# Antibody substitutions at a charged strand surface of a FlgD/Vpr Ig-like domain

A surface that mixes arginines, lysines and glutamates with aromatic and aliphatic side chains poses a difficult problem: a binder must cover nonpolar atoms while compensating any charged or polar group it strips of water. Here that surface belongs to a FlgD/Vpr Ig-like domain-containing protein, and the binder is an antibody Fv. All structures are predicted, and every binding outcome is computed from them rather than measured.

Target sequence: MSGRGLRYYLGYPEPNPSRGKVMVEYSVPEDVKVRLGVYDVAGRRVRDLVSGRVKAGIHRLEWDRRDVRGRLLPSGVYFLRLEAGEFRKTRKLLLLGR

Starting Fv: VH: QVQLQESGPGLVKPSETLSLTCTVSGGSISRGGQYWGWIRQPPGKGLEWIGSINHLGIDFYNPSLKSRVTISVDTSKNQFSLKMNSMTAADTAVYYCARIRATVYYSPGQPATFYIDYWGQGTLVTVSS VL: QSALTQPPSVSGAPGQRVAISCTGSSANSGDLYGFHWYQQLPRTAPKLLIYGNDKRPSGVPDRFSGSQSGTSASLVITGLQPEDEADYFCQSTYRSTAALVFGTGTKVTVL

Predicted complex (target, then binder):
Amino acid sequence: MSGRGLRYYLGYPEPNPSRGKVMVEYSVPEDVKVRLGVYDVAGRRVRDLVSGRVKAGIHRLEWDRRDVRGRLLPSGVYFLRLEAGEFRKTRKLLLLGR
Amino acid sequence: QVQLQESGPGLVKPSETLSLTCTVSGGSISRGGQYWGWIRQPPGKGLEWIGSINHLGIDFYNPSLKSRVTISVDTSKNQFSLKMNSMTAADTAVYYCARIRATVYYSPGQPATFYIDYWGQGTLVTVSS
Amino acid sequence: QSALTQPPSVSGAPGQRVAISCTGSSANSGDLYGFHWYQQLPRTAPKLLIYGNDKRPSGVPDRFSGSQSGTSASLVITGLQPEDEADYFCQSTYRSTAALVFGTGTKVTVL
């Protein structure tokens, strides 16, 4: 639904597939508690990209393909999931060999 | 390098609708992280943002113009457009299309800010009887 | 009207330093986020000069610098050159609406 300005959304990660870094964009229309995480196929959270209250607006960040300990994630299928208030959205992400 | 080219009529009668198209070359309108916008500049005056749109159709408008402005994107033609209804002499201006980028801030919870990295050459639109 | 006020003009001799302020109004200034600057030569489209408060895109000389303090921003030109004579606009974004707003513009005159 176009023409409404700020809304809840999670963009597609780019590039996808990725051999390295991934750009992520999401939006919230109000100040809200957010969790944006990367999950493996078993549903385990391998990285928190955002966790906490964020301001209304469009948010854009770069992920370096590293887990919480700084190690590069192996090739495979991952899921990027945004939780913002009651909004939930998941995008599939394919990481390729470097 | 991205290039932007405005096209459309240079003369519009009062009360009619302005229709402008911007053709993008040297880059794809379908990629994320980009917004496509229209800015105008009345003769001898400053710059006014009209609105912006991304490839998903997420659009934003200057509140003072929102009631009569629509911006559309056509990813298959690598184009985006402006329609502005009910034109008056006060709408006479140079109209620019633009690529708008979002900054990346790594401070948690801070939204992106937006800037224009490529401008079209501009097209003068005169509203005259 | 504009939420961002700039001096109408500044001037300097070649080689001198000039600074251009960009100041948010108190009514809306807390919602402004991130400052960017454009140079507009006569009868041409504006060109990006500074983005993200202080970053220069490729091809912009390092004599142009930007800074931000609170709801105000500043563009500094050192080593002023005749080709720097132009109009300069600051621009910001309203955080809560993602709307763009331009400053009132400053004409730089080179002696």

Numbering is sequential along each chain and follows no antibody scheme. Each mutant is made from, and compared with, the incumbent, the best design so far.

## CDR-H3 and neighbouring loops

The first mutant carries heavy-chain G57Q+D59N+G109D+P111Y. Gly57 has no stable contact, Asp59 and Gly109 pair with the backbones of target Gly5 and Lys55, and Pro111 rests on target Gly57 and His59. Relative to the incumbent, it is predicted to bind far worse. No reliable pose emerges, so contacts cannot explain the loss.

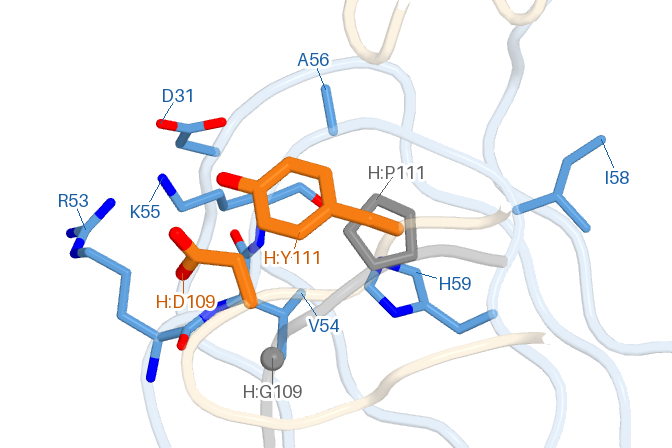
Heavy-chain P111Y+G109D laid onto the earlier pose near target Lys55 and His59, with old side chains gray, new ones orange and target residues blue. Throughout, dashed lines are the polar contacts of just the one model drawn; the discussion ignores those that don't recur across predictions.

Heavy-chain A102H and light-chain R95E replace an alanine that grazes target Arg60 and an arginine lying against the like-charged target Lys55. The pair is computed to be unfavorable. His102 hydrogen-bonds to target Glu25 and contacts Arg60, while Glu95 forms a salt bridge with Lys55. These apparently attractive contacts leave the result unexplained.

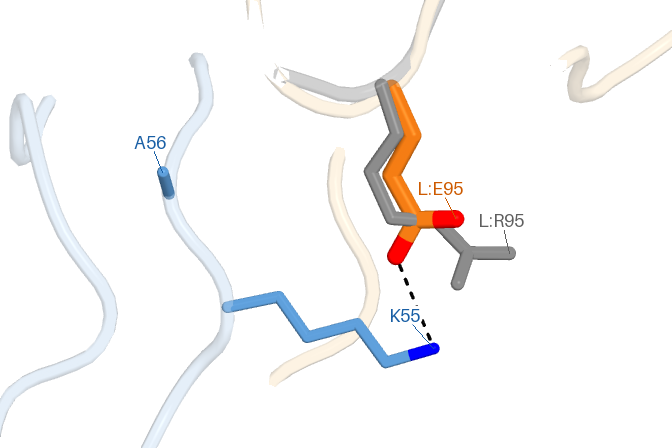
Light-chain R95E beside target Lys55 and Ala56.

Heavy-chain G33D+V104N comes with light-chain S96M. Gly33 skims target Glu25 and Arg60, Val104 leans on Arg60, and Ser96 just reaches target Leu6. The substitutions reduce predicted affinity. Asn104 hydrogen-bonds to Arg60 and Met96 meets target Ala56, but Asp33 gains no salt bridge. An unpaired carboxylate near target Glu25 may be costly.

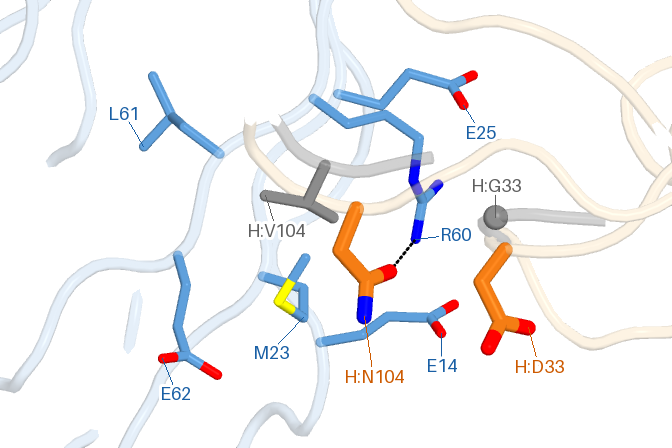
Heavy-chain V104N+G33D with target Met23, Glu25 and Arg60.

Heavy-chain P111V+A112K changes the proline over target Gly57 and His59 and the alanine whose backbone pairs with target Ile58. Versus the incumbent, modelled binding is far worse, and the complex cannot be placed with confidence. A long, charged lysine might disturb the backbone pairing, although neither substitution is isolated.

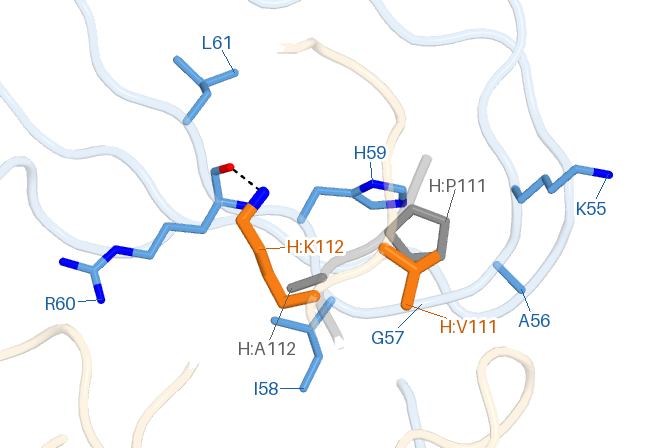
Heavy-chain P111V+A112K near target Gly57, Ile58 and His59.

## CDR-H2 and the surface around target Tyr9

In heavy-chain G33P+I58L, the original glycine lies lightly against target Glu25 and Arg60, and the isoleucine covers target Arg7 and Tyr9. Per the model, recognition is probably unchanged, and the incumbent stays. Leu58 keeps the same partners, and Pro33 packs against target Met23, Glu25 and Arg60. Loss of the backbone hydrogen bond from heavy-chain Gly32 to target Glu14 may offset the gains.

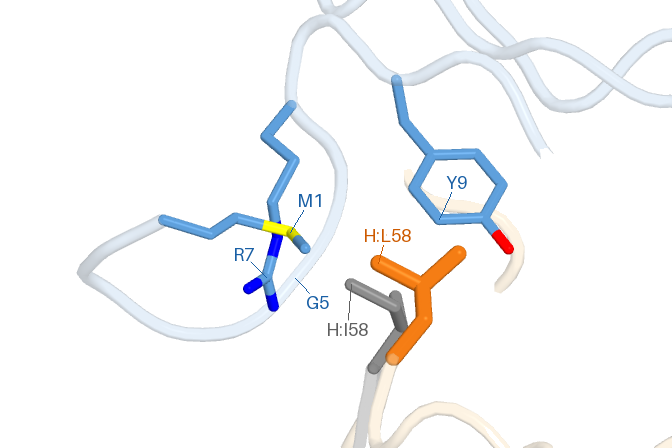
Heavy-chain I58L beside target Arg7 and Tyr9.

Heavy-chain L56E replaces a leucine resting on target Tyr12. Relative to the incumbent, it is predicted to bind better and is carried forward. Glu56 packs against target Tyr9 and Tyr12, hydrogen-bonds to Tyr9 and forms a salt bridge with target Arg91. Heavy-chain Asn54 also gains a bond to Tyr9. Glutamate plausibly suits this patch because its methylenes preserve packing while its carboxylate finds polar partners.

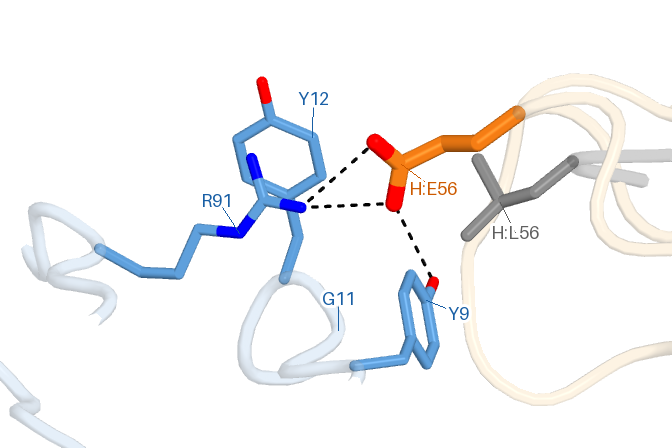
Heavy-chain L56E among target Tyr9, Tyr12 and Arg91.

Heavy-chain I58L+Y105T alters the isoleucine on target Arg7 and Tyr9 and a tyrosine that only brushes target Arg60. The combination is computed to be favorable and becomes the incumbent. Leu58 retains its predecessor's contacts, whereas Thr105 bonds to the Arg60 backbone through both its own backbone and its hydroxyl. Threonine favors extended conformations, making this pairing a likely contributor, though it is not tested alone.

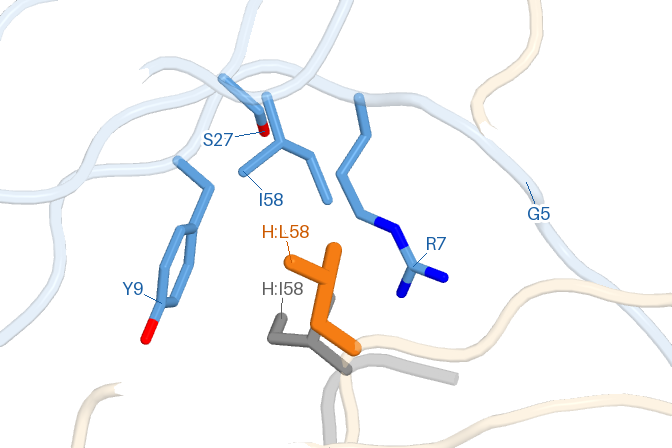
Heavy-chain I58L with target Arg7, Tyr9 and Ser27.

Heavy-chain Y35F+G57F+F114Y is combined with light-chain A98P. Tyr35 hydrogen-bonds to target Glu25, Phe114 sits on target Ile58, and Gly57 and Ala98 graze target Arg7 and Leu6, respectively. The substitutions sharply reduce predicted affinity. Phe35, Tyr114 and Pro98 all gather on target Ile58, and heavy-chain Glu56 loses its bond to target Tyr9. Removing the hydroxyl that served Glu25 is one plausible cause.

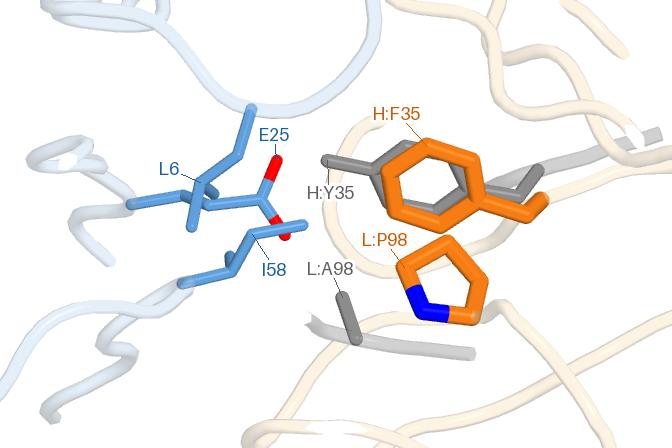
Heavy-chain Y35F and light-chain A98P with target Leu6, Glu25 and Ile58.

## The target's strands and N-terminal segment

Heavy-chain P111G removes the ring lying on target Gly57 and His59. Versus the incumbent, it is expected to bind about equally well and is not retained. Gly111 makes only glancing contact with target Ile58 and His59, while heavy-chain Arg31 gains a salt bridge to target Glu14. Either the ring contributes little or the new bridge compensates.

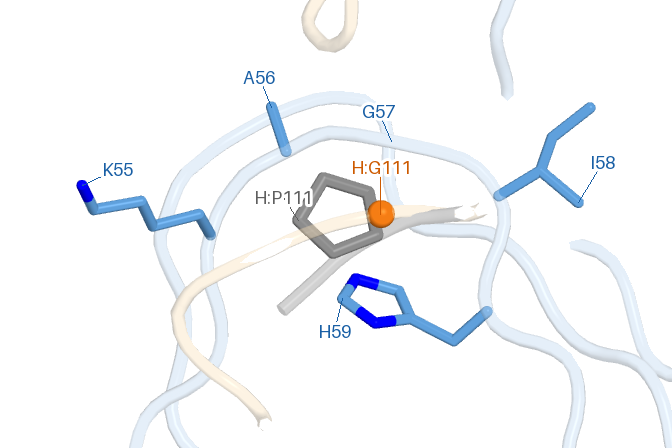
Heavy-chain P111G beside target Gly57, Ile58 and His59.

Heavy-chain G32R+G33L+L58V+V104Y spans all three loops. The glycines skim target Glu14, Glu25 and Arg60, Leu58 covers target Arg7 and Tyr9, and Val104 contacts target Met23 and Leu61. Per the model, recognition is probably much impaired. Arg32 pairs with Glu14, and Leu33 and Tyr104 meet Arg60, but Val58 scarcely reaches Arg7. CDR-H2 also loses salt bridges to target Arg7 and Arg91, suggesting that its loosening outweighs the additions.

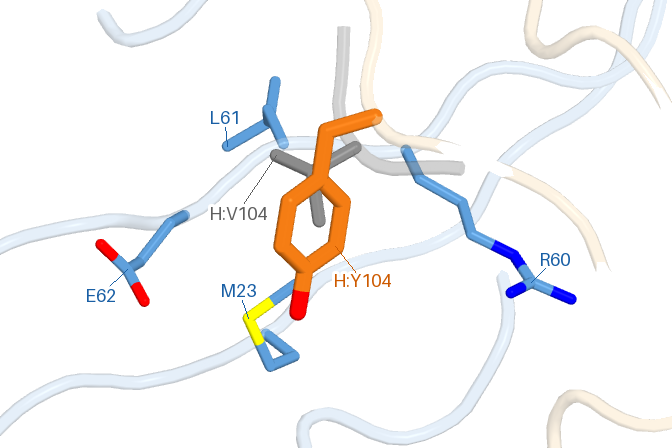
Heavy-chain V104Y near target Met23, Arg60 and Leu61.

Heavy-chain G57E+L58Q accompanies light-chain T97I. Leu58 lies on target Arg7 and Tyr9, while Gly57 and Thr97 are marginal neighbours of target Arg7 and Leu6. Relative to the incumbent, predicted binding is worse. The new residues keep the same partners, but heavy-chain Asn54 loses its bond to Tyr9. Polar glutamine may cover this surface less effectively than leucine.

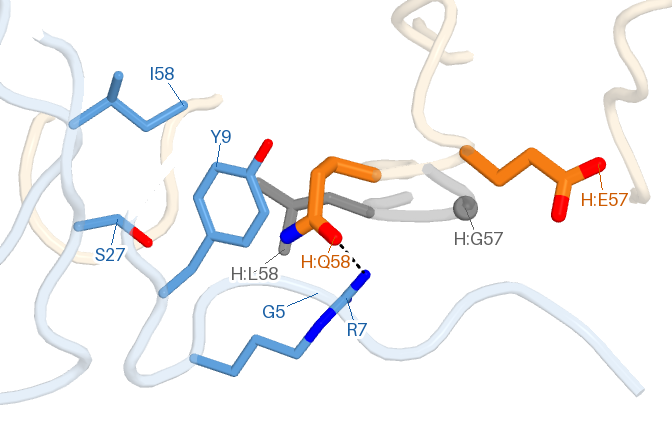
Heavy-chain L58Q+G57E beside target Arg7 and Tyr9.

The next mutant joins heavy-chain L58M+D59W+T105D to light-chain R95Q. Leu58 contacts target Arg7 and Tyr9, Asp59 bonds to target Gly5 and Arg7, Thr105 holds the target Arg60 backbone, and Arg95 abuts target Lys55. The set is computed to be unfavorable. Met58 adds target Leu6, Trp59 spreads over target Gly3 to Gly5, and Gln95 hardly engages. Asp105 keeps only the backbone pairing. The missing hydroxyl bond and lost salt bridges to target Arg7 and Arg91 may all contribute.

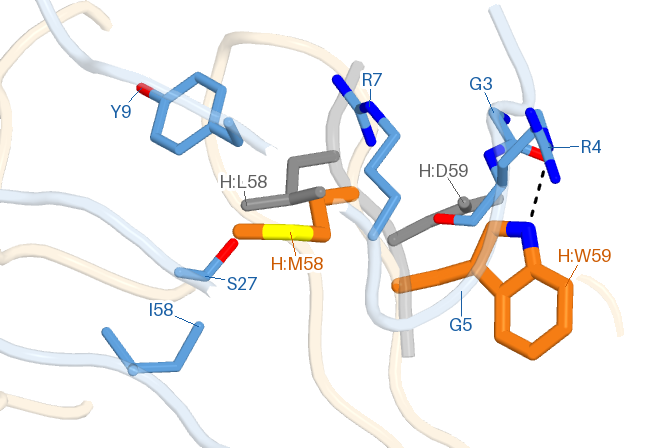
Heavy-chain L58M+D59W with target Gly3, Arg4, Arg7 and Tyr9.

## CDR-H1 and the patch around target Ile58

Heavy-chain G33L+L58I+F60W+Q110L replaces a glycine grazing target Glu25 and Arg60, the leucine on target Arg7 and Tyr9, a phenylalanine on target Gly5, Leu6 and Ile58, and a glutamine contacting target Lys55 and His59. The substitutions greatly reduce predicted affinity. Leu33 gains packing and position 58 keeps its partners, but Trp60 retains only target Ile58 and Leu110 leaves Lys55. Heavy-chain Arg101 approaches target Arg60, so added bulk may force like charges together.

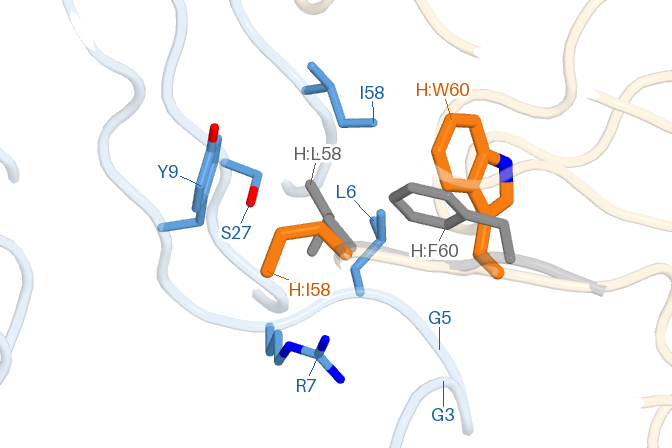
Heavy-chain L58I+F60W near target Leu6, Arg7, Tyr9 and Ile58.

In heavy-chain G32I+F60L+G109H, Gly32 originally just reaches target Glu14, Phe60 covers target Gly5, Leu6 and Ile58, and Gly109 pairs with the target Lys55 backbone. Versus the incumbent, the mutant binds better in the model and replaces it. Ile32 lies across target Glu14, Met23, Val24 and Glu25, with a backbone bond to Glu14. Leu60 keeps Gly5 and Leu6, and His109 adds a bond to the target Arg53 backbone. These gains apparently outweigh loss of the bridge between heavy-chain Glu56 and target Arg91.

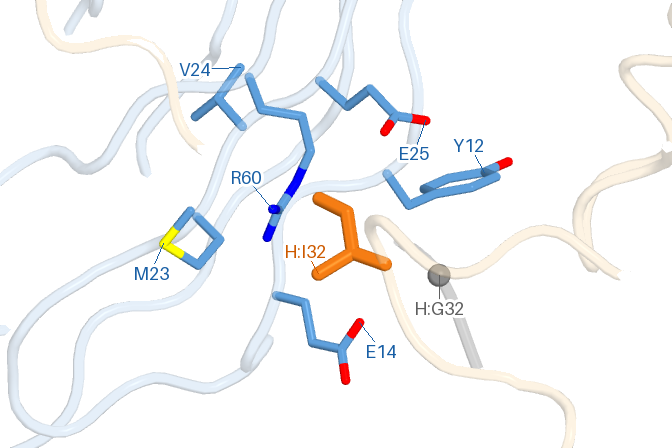
Heavy-chain G32I with target Glu14, Met23, Val24 and Glu25.

Heavy-chain L60F+P108H comes with light-chain T97V. Leu60 rests on target Gly5 and Leu6, Pro108 skirts target Tyr26, Val50, Val54 and His59, and Thr97 brushes Leu6. Per the model, recognition is probably impaired. Phe60 regains target Ile58, His108 contacts Val50 and Val97 stays peripheral. The contacts offer no clear explanation, although removing proline may make CDR-H3 costlier to order.

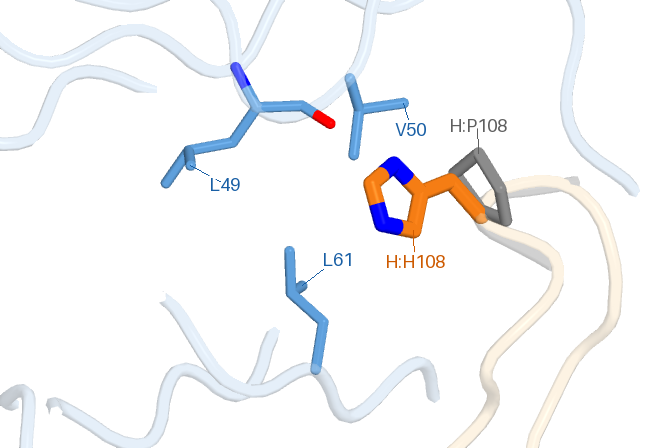
Heavy-chain P108H near target Leu49, Val50 and Leu61.

Heavy-chain R101Q+Q110T+F114L is paired with light-chain A99S. Gln110 bonds through its backbone to target His59, Phe114 sits on target Ile58, and neither Arg101 nor Ala99 has a persistent contact. The set is computed to be favorable and is kept. Gln101 and Ser99 remain unengaged, Thr110 only grazes His59, and light-chain Ala98 joins Leu114 on Ile58. The contacts explain little, but a smaller side chain may admit Ala98, and reduced positive charge may suit this basic target.

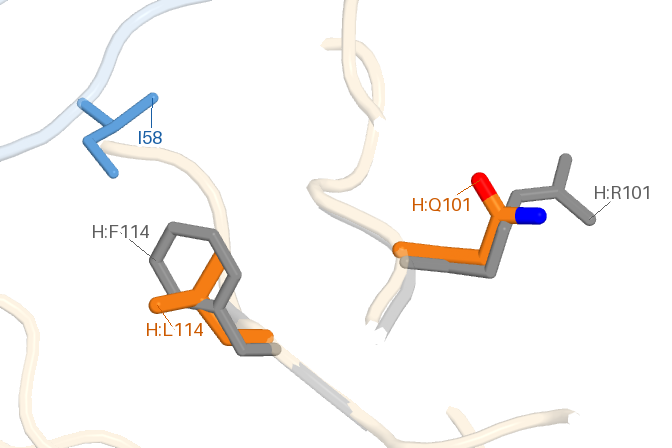
Heavy-chain F114L+R101Q with target Ile58.

Heavy-chain E56Y+P111G accompanies light-chain A98H. Glu56 bonds to target Tyr9 and the Tyr12 backbone, Pro111 covers target Lys55, Gly57 and His59, and Ala98 touches target Ile58. The substitutions strongly reduce predicted affinity. Tyr56 preserves packing but loses the Tyr9 bond, Gly111 makes little contact, and His98 extends over target Gly57 and Ile58. Because P111G alone is neutral in an earlier background, the lost carboxylate or the bulkier histidine seems the likelier cause.

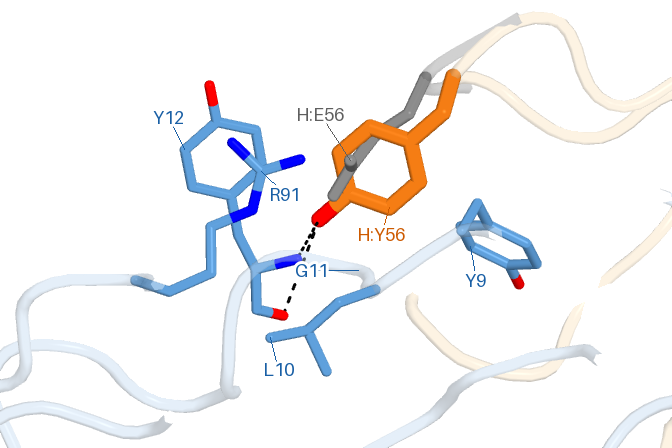
Heavy-chain E56Y among target Tyr9, Gly11, Tyr12 and Arg91.

Heavy-chain R31K+G33N+L60E changes an arginine skimming target Glu14, the glycine near target Glu25 and Arg60, and the leucine on target Leu6. Versus the incumbent, predicted binding is far worse. Lys31 forms a salt bridge with Glu14 and Asn33 meets Glu25, but Glu60 trades Leu6 for target Gly5. Heavy-chain Ile32 loses its Glu14 bond and its packing on target Met23 and Val24. The new polar contacts probably cannot repay the lost nonpolar ones.

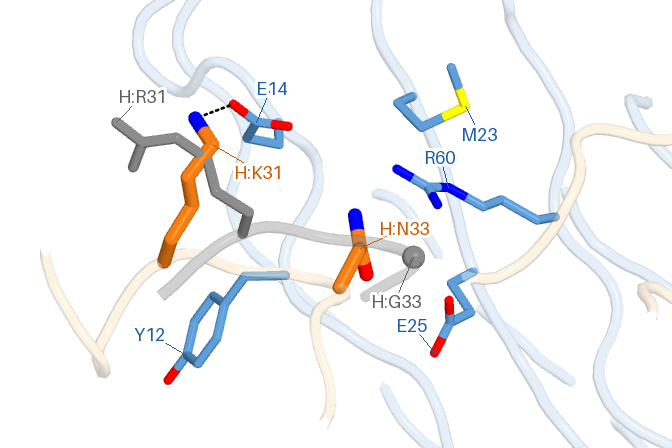
Heavy-chain G33N+R31K with target Glu14, Met23 and Glu25.

## The assembled interface

The best design carries heavy-chain G32I+L56E+I58L+F60L+R101Q+Y105T+G109H+Q110T+F114L and light-chain A99S. It is predicted to bind far better than the starting Fv, with a confidently modelled interface.

Final Fv: VH: QVQLQESGPGLVKPSETLSLTCTVSGGSISRIGQYWGWIRQPPGKGLEWIGSINHEGLDLYNPSLKSRVTISVDTSKNQFSLKMNSMTAADTAVYYCARIQATVTYSPHTPATLYIDYWGQGTLVTVSS VL: QSALTQPPSVSGAPGQRVAISCTGSSANSGDLYGFHWYQQLPRTAPKLLIYGNDKRPSGVPDRFSGSQSGTSASLVITGLQPEDEADYFCQSTYRSTASLVFGTGTKVTVL

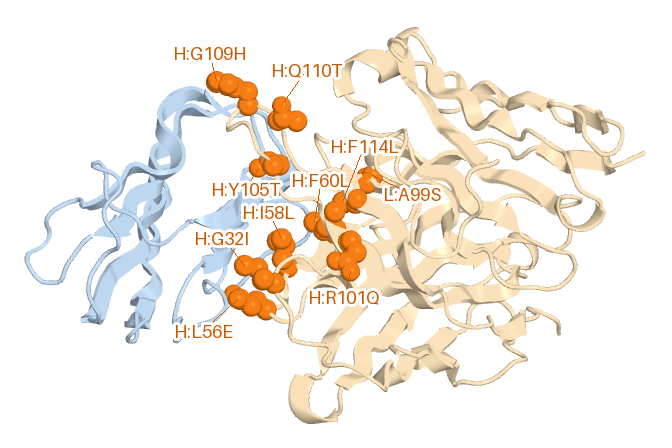
The whole final complex, with the target pale blue, the binder pale orange and side chains that differ from the start as orange spheres.

The predictions favor an interface carried mainly by the heavy chain. In CDR-H3, Thr105 and Ala112 pair with the backbones of target Arg60 and Ile58, and His109 bonds to that of target Arg53. Aliphatic side chains at heavy-chain positions 32, 58, 60, 104 and 114 cover target Met23, Tyr9, Leu6, Leu61 and Ile58, respectively. Polar groups are favored where they have specific partners: heavy-chain Tyr35 with target Glu25, heavy-chain Asp59 with target Arg7, and heavy-chain Glu56 with target Tyr9 and Tyr12. Only the benefit of L56E is isolated, so the other preferences are inferred from combinations.

The predictions disfavor mutants that put aspartate, asparagine or leucine at heavy-chain position 33, shorten or polarize heavy-chain Leu58, place tryptophan or glutamate at heavy-chain position 60, or enlarge light-chain Ala98. A new salt bridge is not enough by itself: the favored designs add contacts while preserving the central backbone pairing and the packing around it.